# Mutating a helical minibinder against mannose-6-phosphate isomerase

The target is a bacterial mannose-6-phosphate isomerase, an enzyme that interconverts mannose-6-phosphate and fructose-6-phosphate.

Target sequence: MSNLNEVGKVYERPWGTYQTINFTDKSQTKIITVKPKGQLSLQKHFKRAEHWVVVTGKPTITVDENVKEYNVGEHIFIPKESVHRLENFTDSDIQIIEVQVGDYLGEDDIVRLEDIYKRD

Starting binder, 66 residues: QENEEEIRELIQELRIIARIIRYYIRKAIRKLRGGDSSAIELIRRIIRLIRNFIRIARELIRKLRQ

The site spans strands and loops of the target, where nonpolar L42, V67, V83, F89 and L113 lie among charged residues such as K44, D64, E65, E69, E87 and E114. The binder meets it mainly through helix 1, with some contact from helix 2.

All structures and outcomes here are computed predictions, and none comes from an experiment. In each round, a script mutates the current lead, the best binder so far.

## Round 1: I16K and R48W

Binder I16, on helix 1, rests against target D64 and V83, while R48, on helix 2, grazes target E114. Predicted affinity falls, and both mutations are dropped. The variant cannot be placed reliably. Burying a charge at position 16 may be costly, but the tryptophan could also contribute.

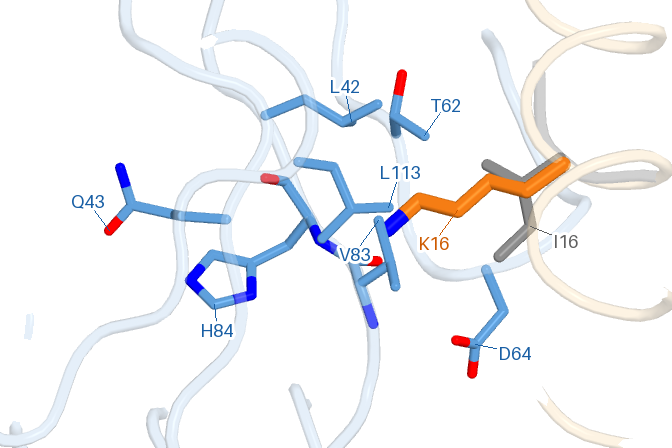
I16K overlaid on the earlier pose near target D64 and V83, with the old side chain gray, the new one orange and target residues blue. Here and below, any dashes link polar atoms that lie close in one sampled model; a bond that most other predictions lack is treated as absent in the text.

## Round 2: I16T

Binder I16, beside target D64 and V83, now changes alone. The variant is predicted to bind worse and is set aside. No dependable pose emerges. Threonine is branched like isoleucine but smaller and polar, which suggests that nonpolar surface matters here.

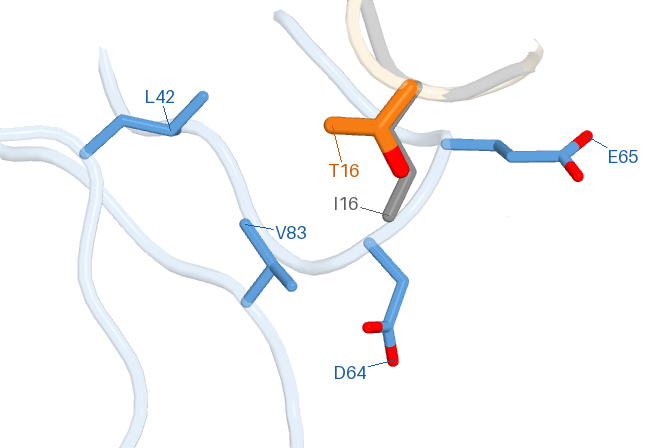
I16T overlaid on the earlier pose, beside target D64 and V83.

## Round 3: Q12G and L42Y

Binder Q12, on helix 1, brushes target D64, and binder L42, on helix 2, lies against target F89. Predicted binding is stronger, so this becomes the current lead.

G12 makes no lasting contact, while Y42 stays on target F89, plausibly a good aromatic pairing. The pose shifts: binder E9 and E13 gain salt bridges to target K44, while binder Y23 and Y24 lose hydrogen bonds to target T60 and Q39, respectively. Neither mutation can be credited alone.

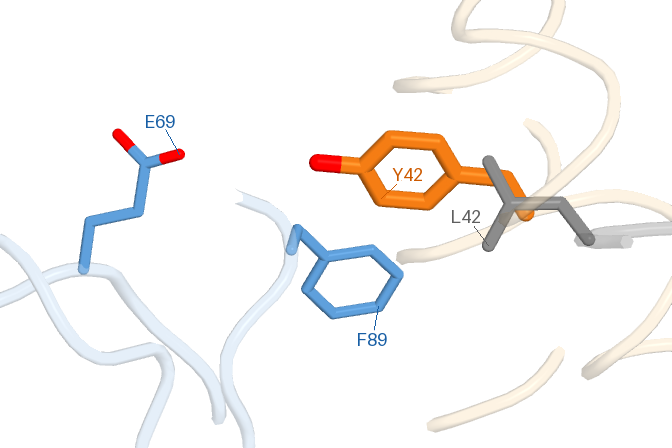
Binder L42Y with target E69 and F89.

## Round 4: E13R

On helix 1, binder E13 pairs with target K44 and leans on target L113. Predicted affinity falls sharply, and glutamate stays. The variant has no trustworthy pose, but reversing the charge probably turns attraction to that lysine into repulsion.

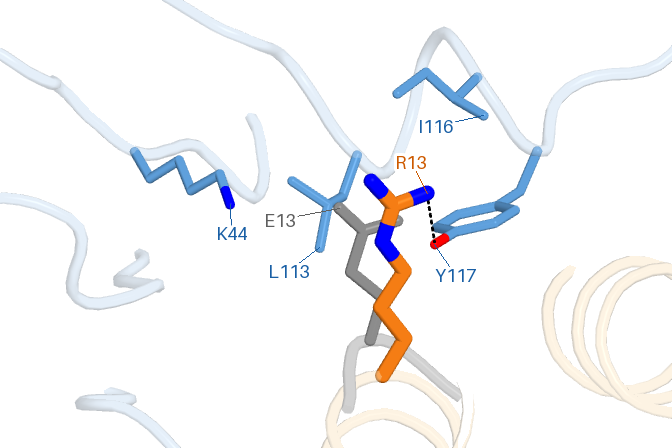
E13R near target K44 and L113.

## Round 5: E9D and Y42S

Binder E9, on helix 1, forms a salt bridge with target K44, and binder Y42 covers target F89. The pair is far inferior by the score and is discarded. Its placement is uncertain. Aspartate shortens the acid's reach and serine removes the aromatic ring, so either could be responsible.

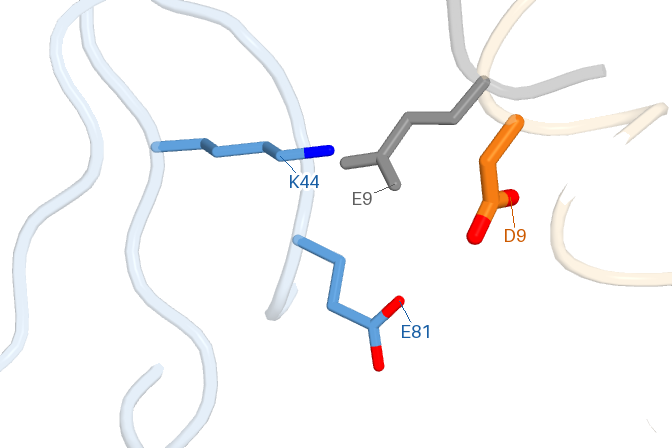
E9D with target K44 and E81.

## Round 6: E13R and I20E

Binder E13 contacts target K44 and L113, while I20, further along helix 1, nestles among target L42, T62 and V67. Predicted binding is much weaker, leaving the current lead in place. No reliable pose is found. E13R is damaging by itself, so the cost of an acid in this largely nonpolar patch cannot be separated out.

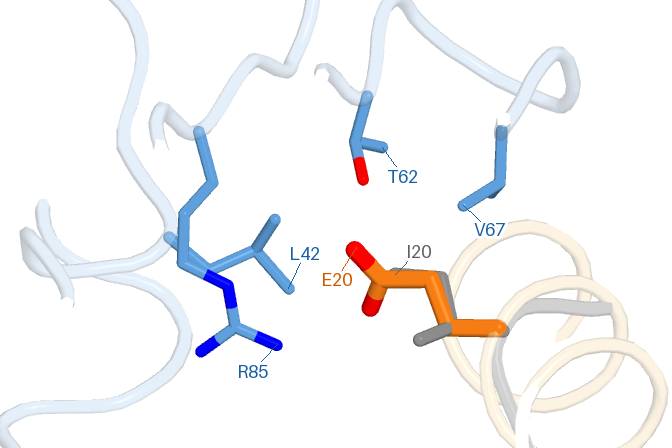
I20E overlaid on the earlier pose, among target L42, T62, V67 and R85.

## Round 7: R19A

Binder R19, on helix 1, lies along target E65 and forms a salt bridge with it. Predicted affinity rises, and alanine is carried forward.

A19 still touches target E65, and binder Y24 gains packing against target E87. An exposed salt bridge often earns little, because water competes for both charges and a flexible side chain must be held still. Alanine also favors helices and may let this one settle more comfortably.

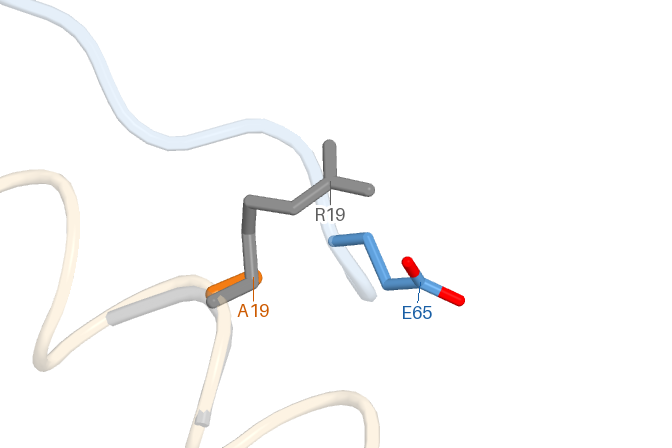
R19A beside target E65.

## Round 8: I16Y

Tyrosine replaces binder I16 against target D64 and V83. The design is predicted to bind far worse, so isoleucine remains. With no credible pose to inspect, a reasonable inference is that the ring is too large for the space.

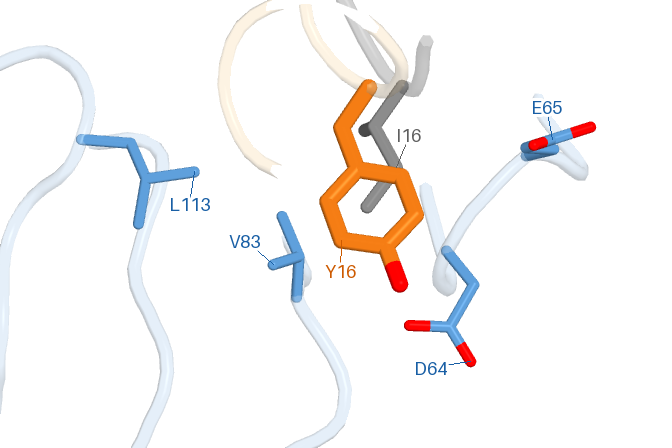
I16Y with target D64, E65, V83 and L113.

## Round 9: I16M and Y24F

Binder I16 meets target D64 and V83. Y24, also on helix 1, hydrogen-bonds to target E87 and presses against target E87 and F89. Predicted affinity falls steeply, and neither mutation is kept. The binding geometry is unresolved. Methionine loses isoleucine's branched shape and phenylalanine loses the hydrogen-bonding hydroxyl, and either loss may matter.

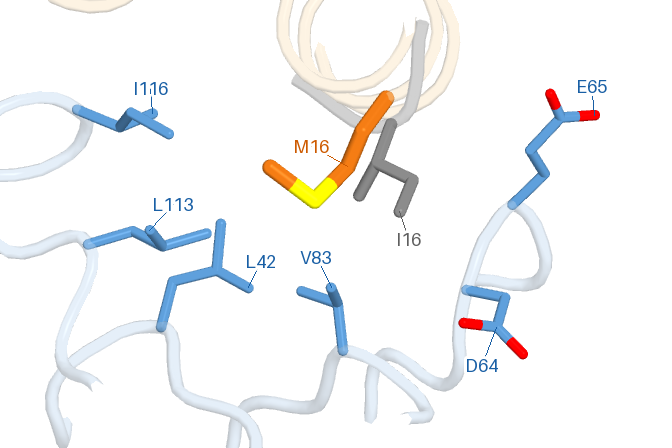
I16M near target L42, D64 and V83.

## Round 10: R15M and A19Q

On helix 1, binder R15 skims target E65 and binder A19 sits against it. The variant is inferior by the score and is dropped. M15 and Q19 make much the same contacts, so these do not explain the decline.

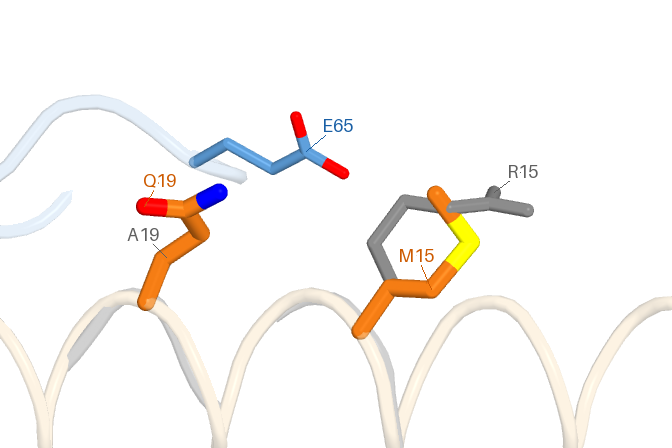
A19Q and R15M beside target E65.

## Round 11: Y23M and Y24K

Binder Y23, on helix 1, lies across target T60, V67 and K68, while binder Y24 engages target E87 and F89. Predicted binding is about the same, and the current lead keeps both tyrosines.

M23 retains target V67, and K24 forms a salt bridge with target E87. Binder K27 trades its bridge to target E69 for contacts with target V67. The new interactions may offset the lost aromatic packing.

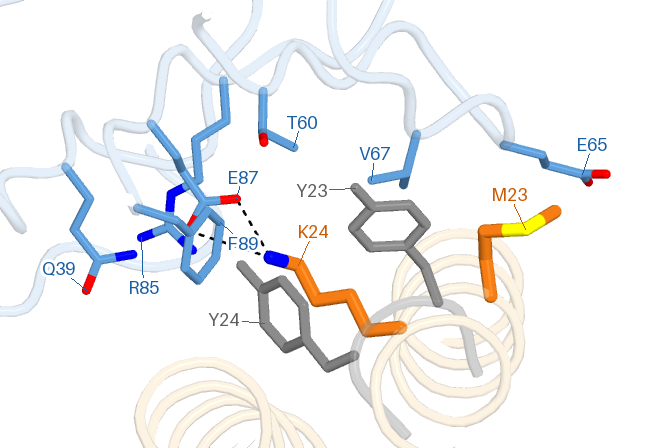
Y24K and Y23M with target T60, V67, E87 and F89.

## Round 12: E13D and I20R

Binder E13 rests on target L113, and binder I20 on target L42, T62 and V67. Predicted binding is far weaker, and the pair is discarded. The variant finds no convincing placement. Arginine probably suits the nonpolar patch poorly, although shortening residue 13 could hurt too.

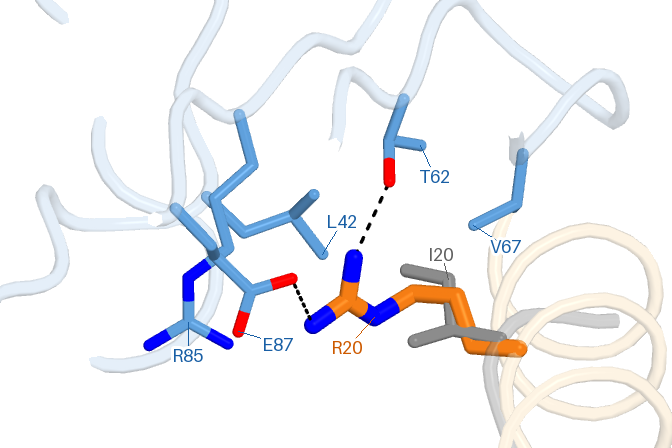
I20R among target L42, T62, V67 and R85.

## Round 13: E9D and S38I

Binder E9 pairs with target K44, whereas S38, on helix 2, has no stable partner. This variant is predicted to bind better and becomes the current lead.

D9 loses the salt bridge, while I38 reaches target K37 and F89. The added nonpolar contact is the likelier benefit, though it is not tested alone. Since E9D is tolerated here, Y42S becomes the stronger suspect in round 5.

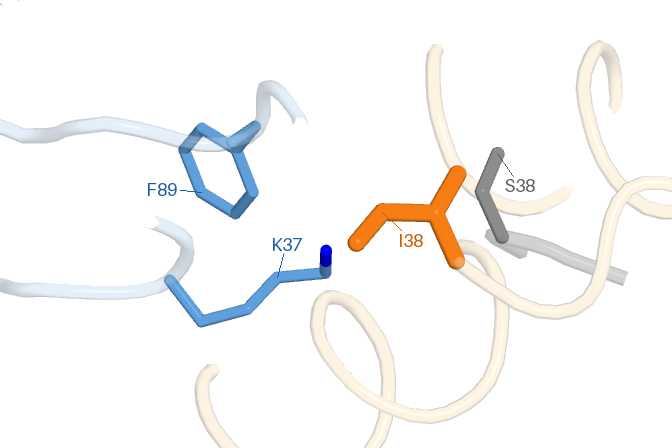
S38I with target K37 and F89.

## Round 14: I16V and K27N

Binder I16 touches target D64 and V83, and K27, on helix 1, bridges to target E69. Predicted affinity is essentially unchanged, so the current lead stands.

V16 preserves both contacts, consistent with a preference for compact, branched, nonpolar residues. N27 loses the bridge, perhaps offset by new hydrogen bonds from binder Y24 to target Q39 and R85.

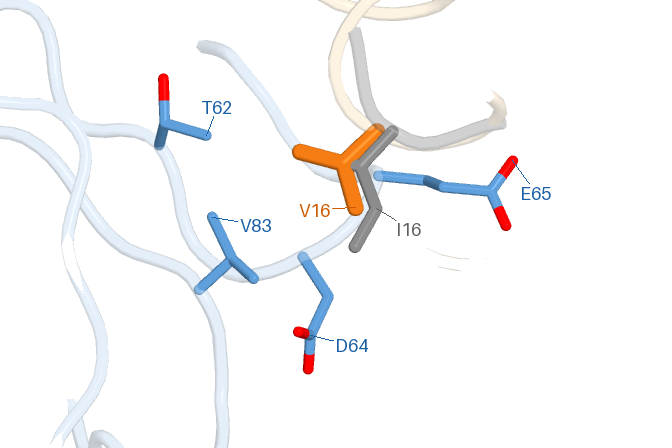
I16V near target T62, D64, E65 and V83.

## Round 15: I16H and R55I

Binder I16 sits against target D64 and V83, while R55, on helix 2, hydrogen-bonds to the backbone of target L113. By the score the result is far inferior, and it is set aside. Its pose is unreliable. A polar ring at position 16 would plausibly fit badly, but isoleucine also cannot supply the arginine's hydrogen bond.

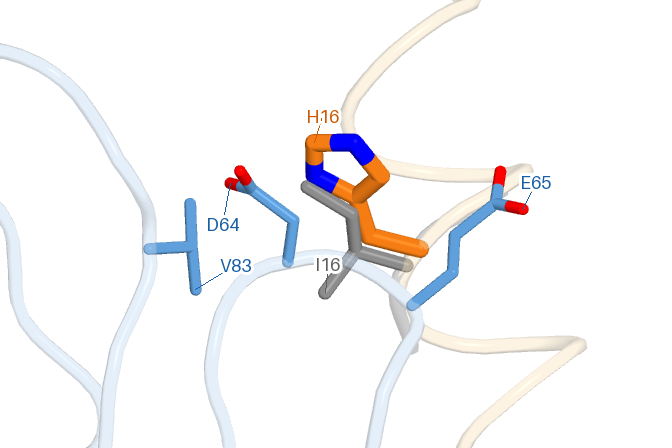
I16H with target D64, E65 and V83.

## Round 16: N52F and R65L

On helix 2, binder N52 hydrogen-bonds to the backbone of target L113 and touches target E114. Binder R65 has no persistent contact. Predicted affinity rises, and both mutations join the current lead.

F52 lies against target L113 and E114, while binder L65 stays off the interface. Some hydrogen bonds disappear, but so does a close approach between the positive charges of binder R48 and target R85. Broader packing and less repulsion may explain the gain, though R65L could contribute indirectly.

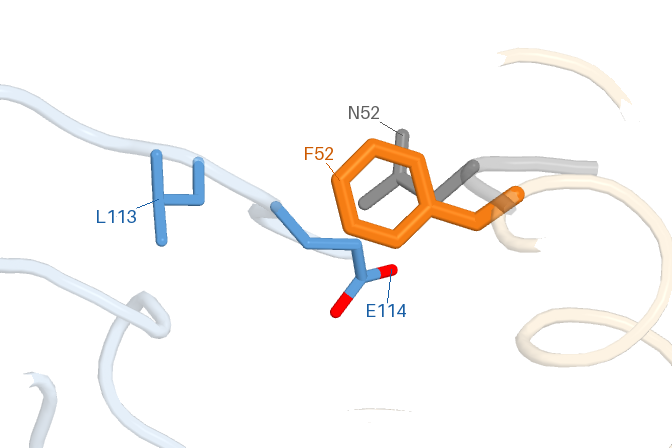
N52F with target L113 and E114.

## Round 17: A19R and F52Q

Binder A19 contacts target E65, and binder F52 covers target L113 and E114. The variant is predicted to bind much worse and is not kept.

Both new residues keep those partners, and Q52 even adds a hydrogen bond to the backbone of target L113. Contacts alone do not explain the loss, but it agrees with rounds 7 and 16, which point toward a small residue at 19 and a nonpolar one at 52.

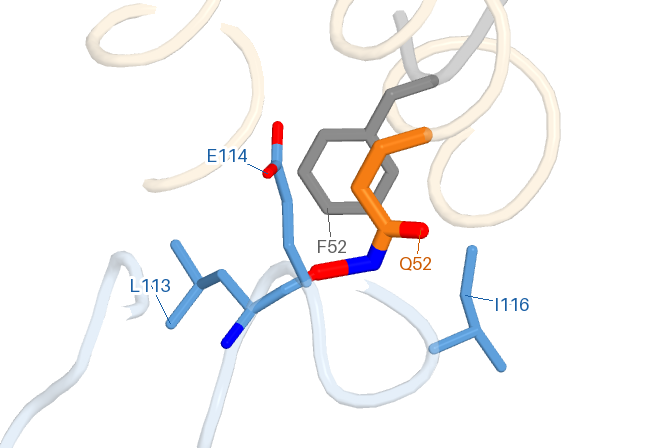
F52Q near target L113, E114 and I116.

## Round 18: Y24Q and L49F

Binder Y24 hydrogen-bonds to target E87 and abuts target F89, while L49, on helix 2, touches target E114. Predicted affinity falls heavily, and the current lead is retained.

Q24 holds no steady contact, F49 lies on target R85 instead, and binder E41 loses target F89. Leaving target E87 and F89 less well partnered is a likely cost, though the bulkier F49 may also disturb the fit.

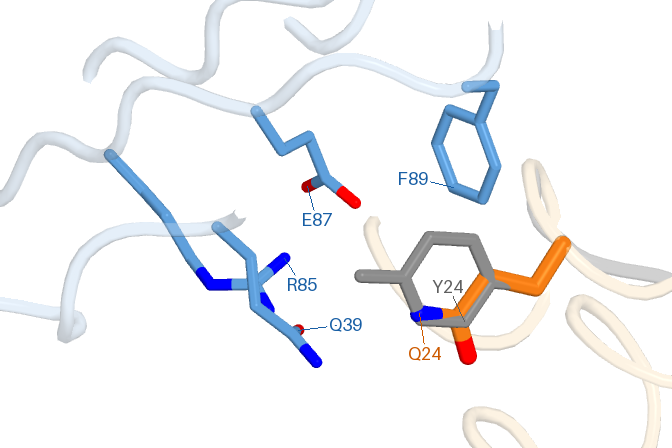
Y24Q with target Q39, R85, E87 and F89.

## Round 19: Y23F and E41Y

Binder Y23 rests on target T60 and V67, and E41, on helix 2, on target F89. Predicted binding is much weaker, so neither mutation is adopted.

F23 keeps its partners, Y41 adds target K37, and binder L49 loses target E114. These modest changes do not readily account for so large a drop.

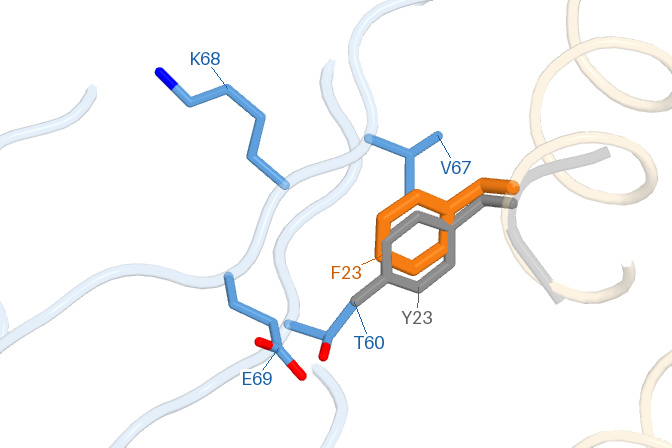
Y23F with target T60, V67, K68 and E69.

## The final design and what the target wants

The best design comes from round 16 and carries E9D, Q12G, R19A, S38I, L42Y, N52F and R65L. It is predicted to bind far better than the start, with a confidently modelled interface.

Final sequence: QENEEEIRDLIGELRIIAAIIRYYIRKAIRKLRGGDSIAIEYIRRIIRLIRFFIRIARELIRKLLQ

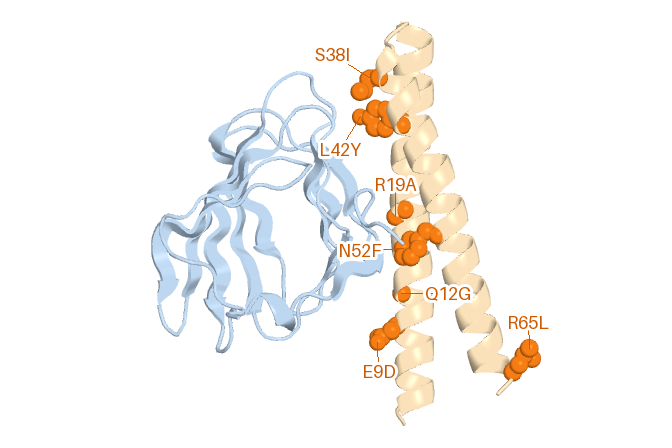
The final complex, with the target pale blue, the binder pale orange and side chains that differ from the start as orange spheres.

On helix 1, the predictions favor a compact, branched, nonpolar residue at 16, against target V83, and isoleucine at 20, against target L42 and T62. Around these they favor glutamate at 13, near target K44 and L113, and alanine at 19. Position 24 appears to need a partner for target E87: tyrosine serves, as does lysine alongside Y23M. Binder Y23 covers target T60 and V67.

On helix 2, the favored designs place sizeable hydrophobic or aromatic residues at 38 and 42, around target F89, and phenylalanine at 52, over target L113 and E114. Binder R45 and R48 add salt bridges to target E87 and E114, respectively.

The predictions argue against arginine at 13 and polar or bulky residues at 16. Paired mutations also caution, less directly, against charge at 20, long side chains at 19 and serine at 42. Salt bridges from binder positions 9, 19 and 27 appear dispensable, so well-fitted nonpolar packing seems a better route to predicted affinity here than collecting charge pairs.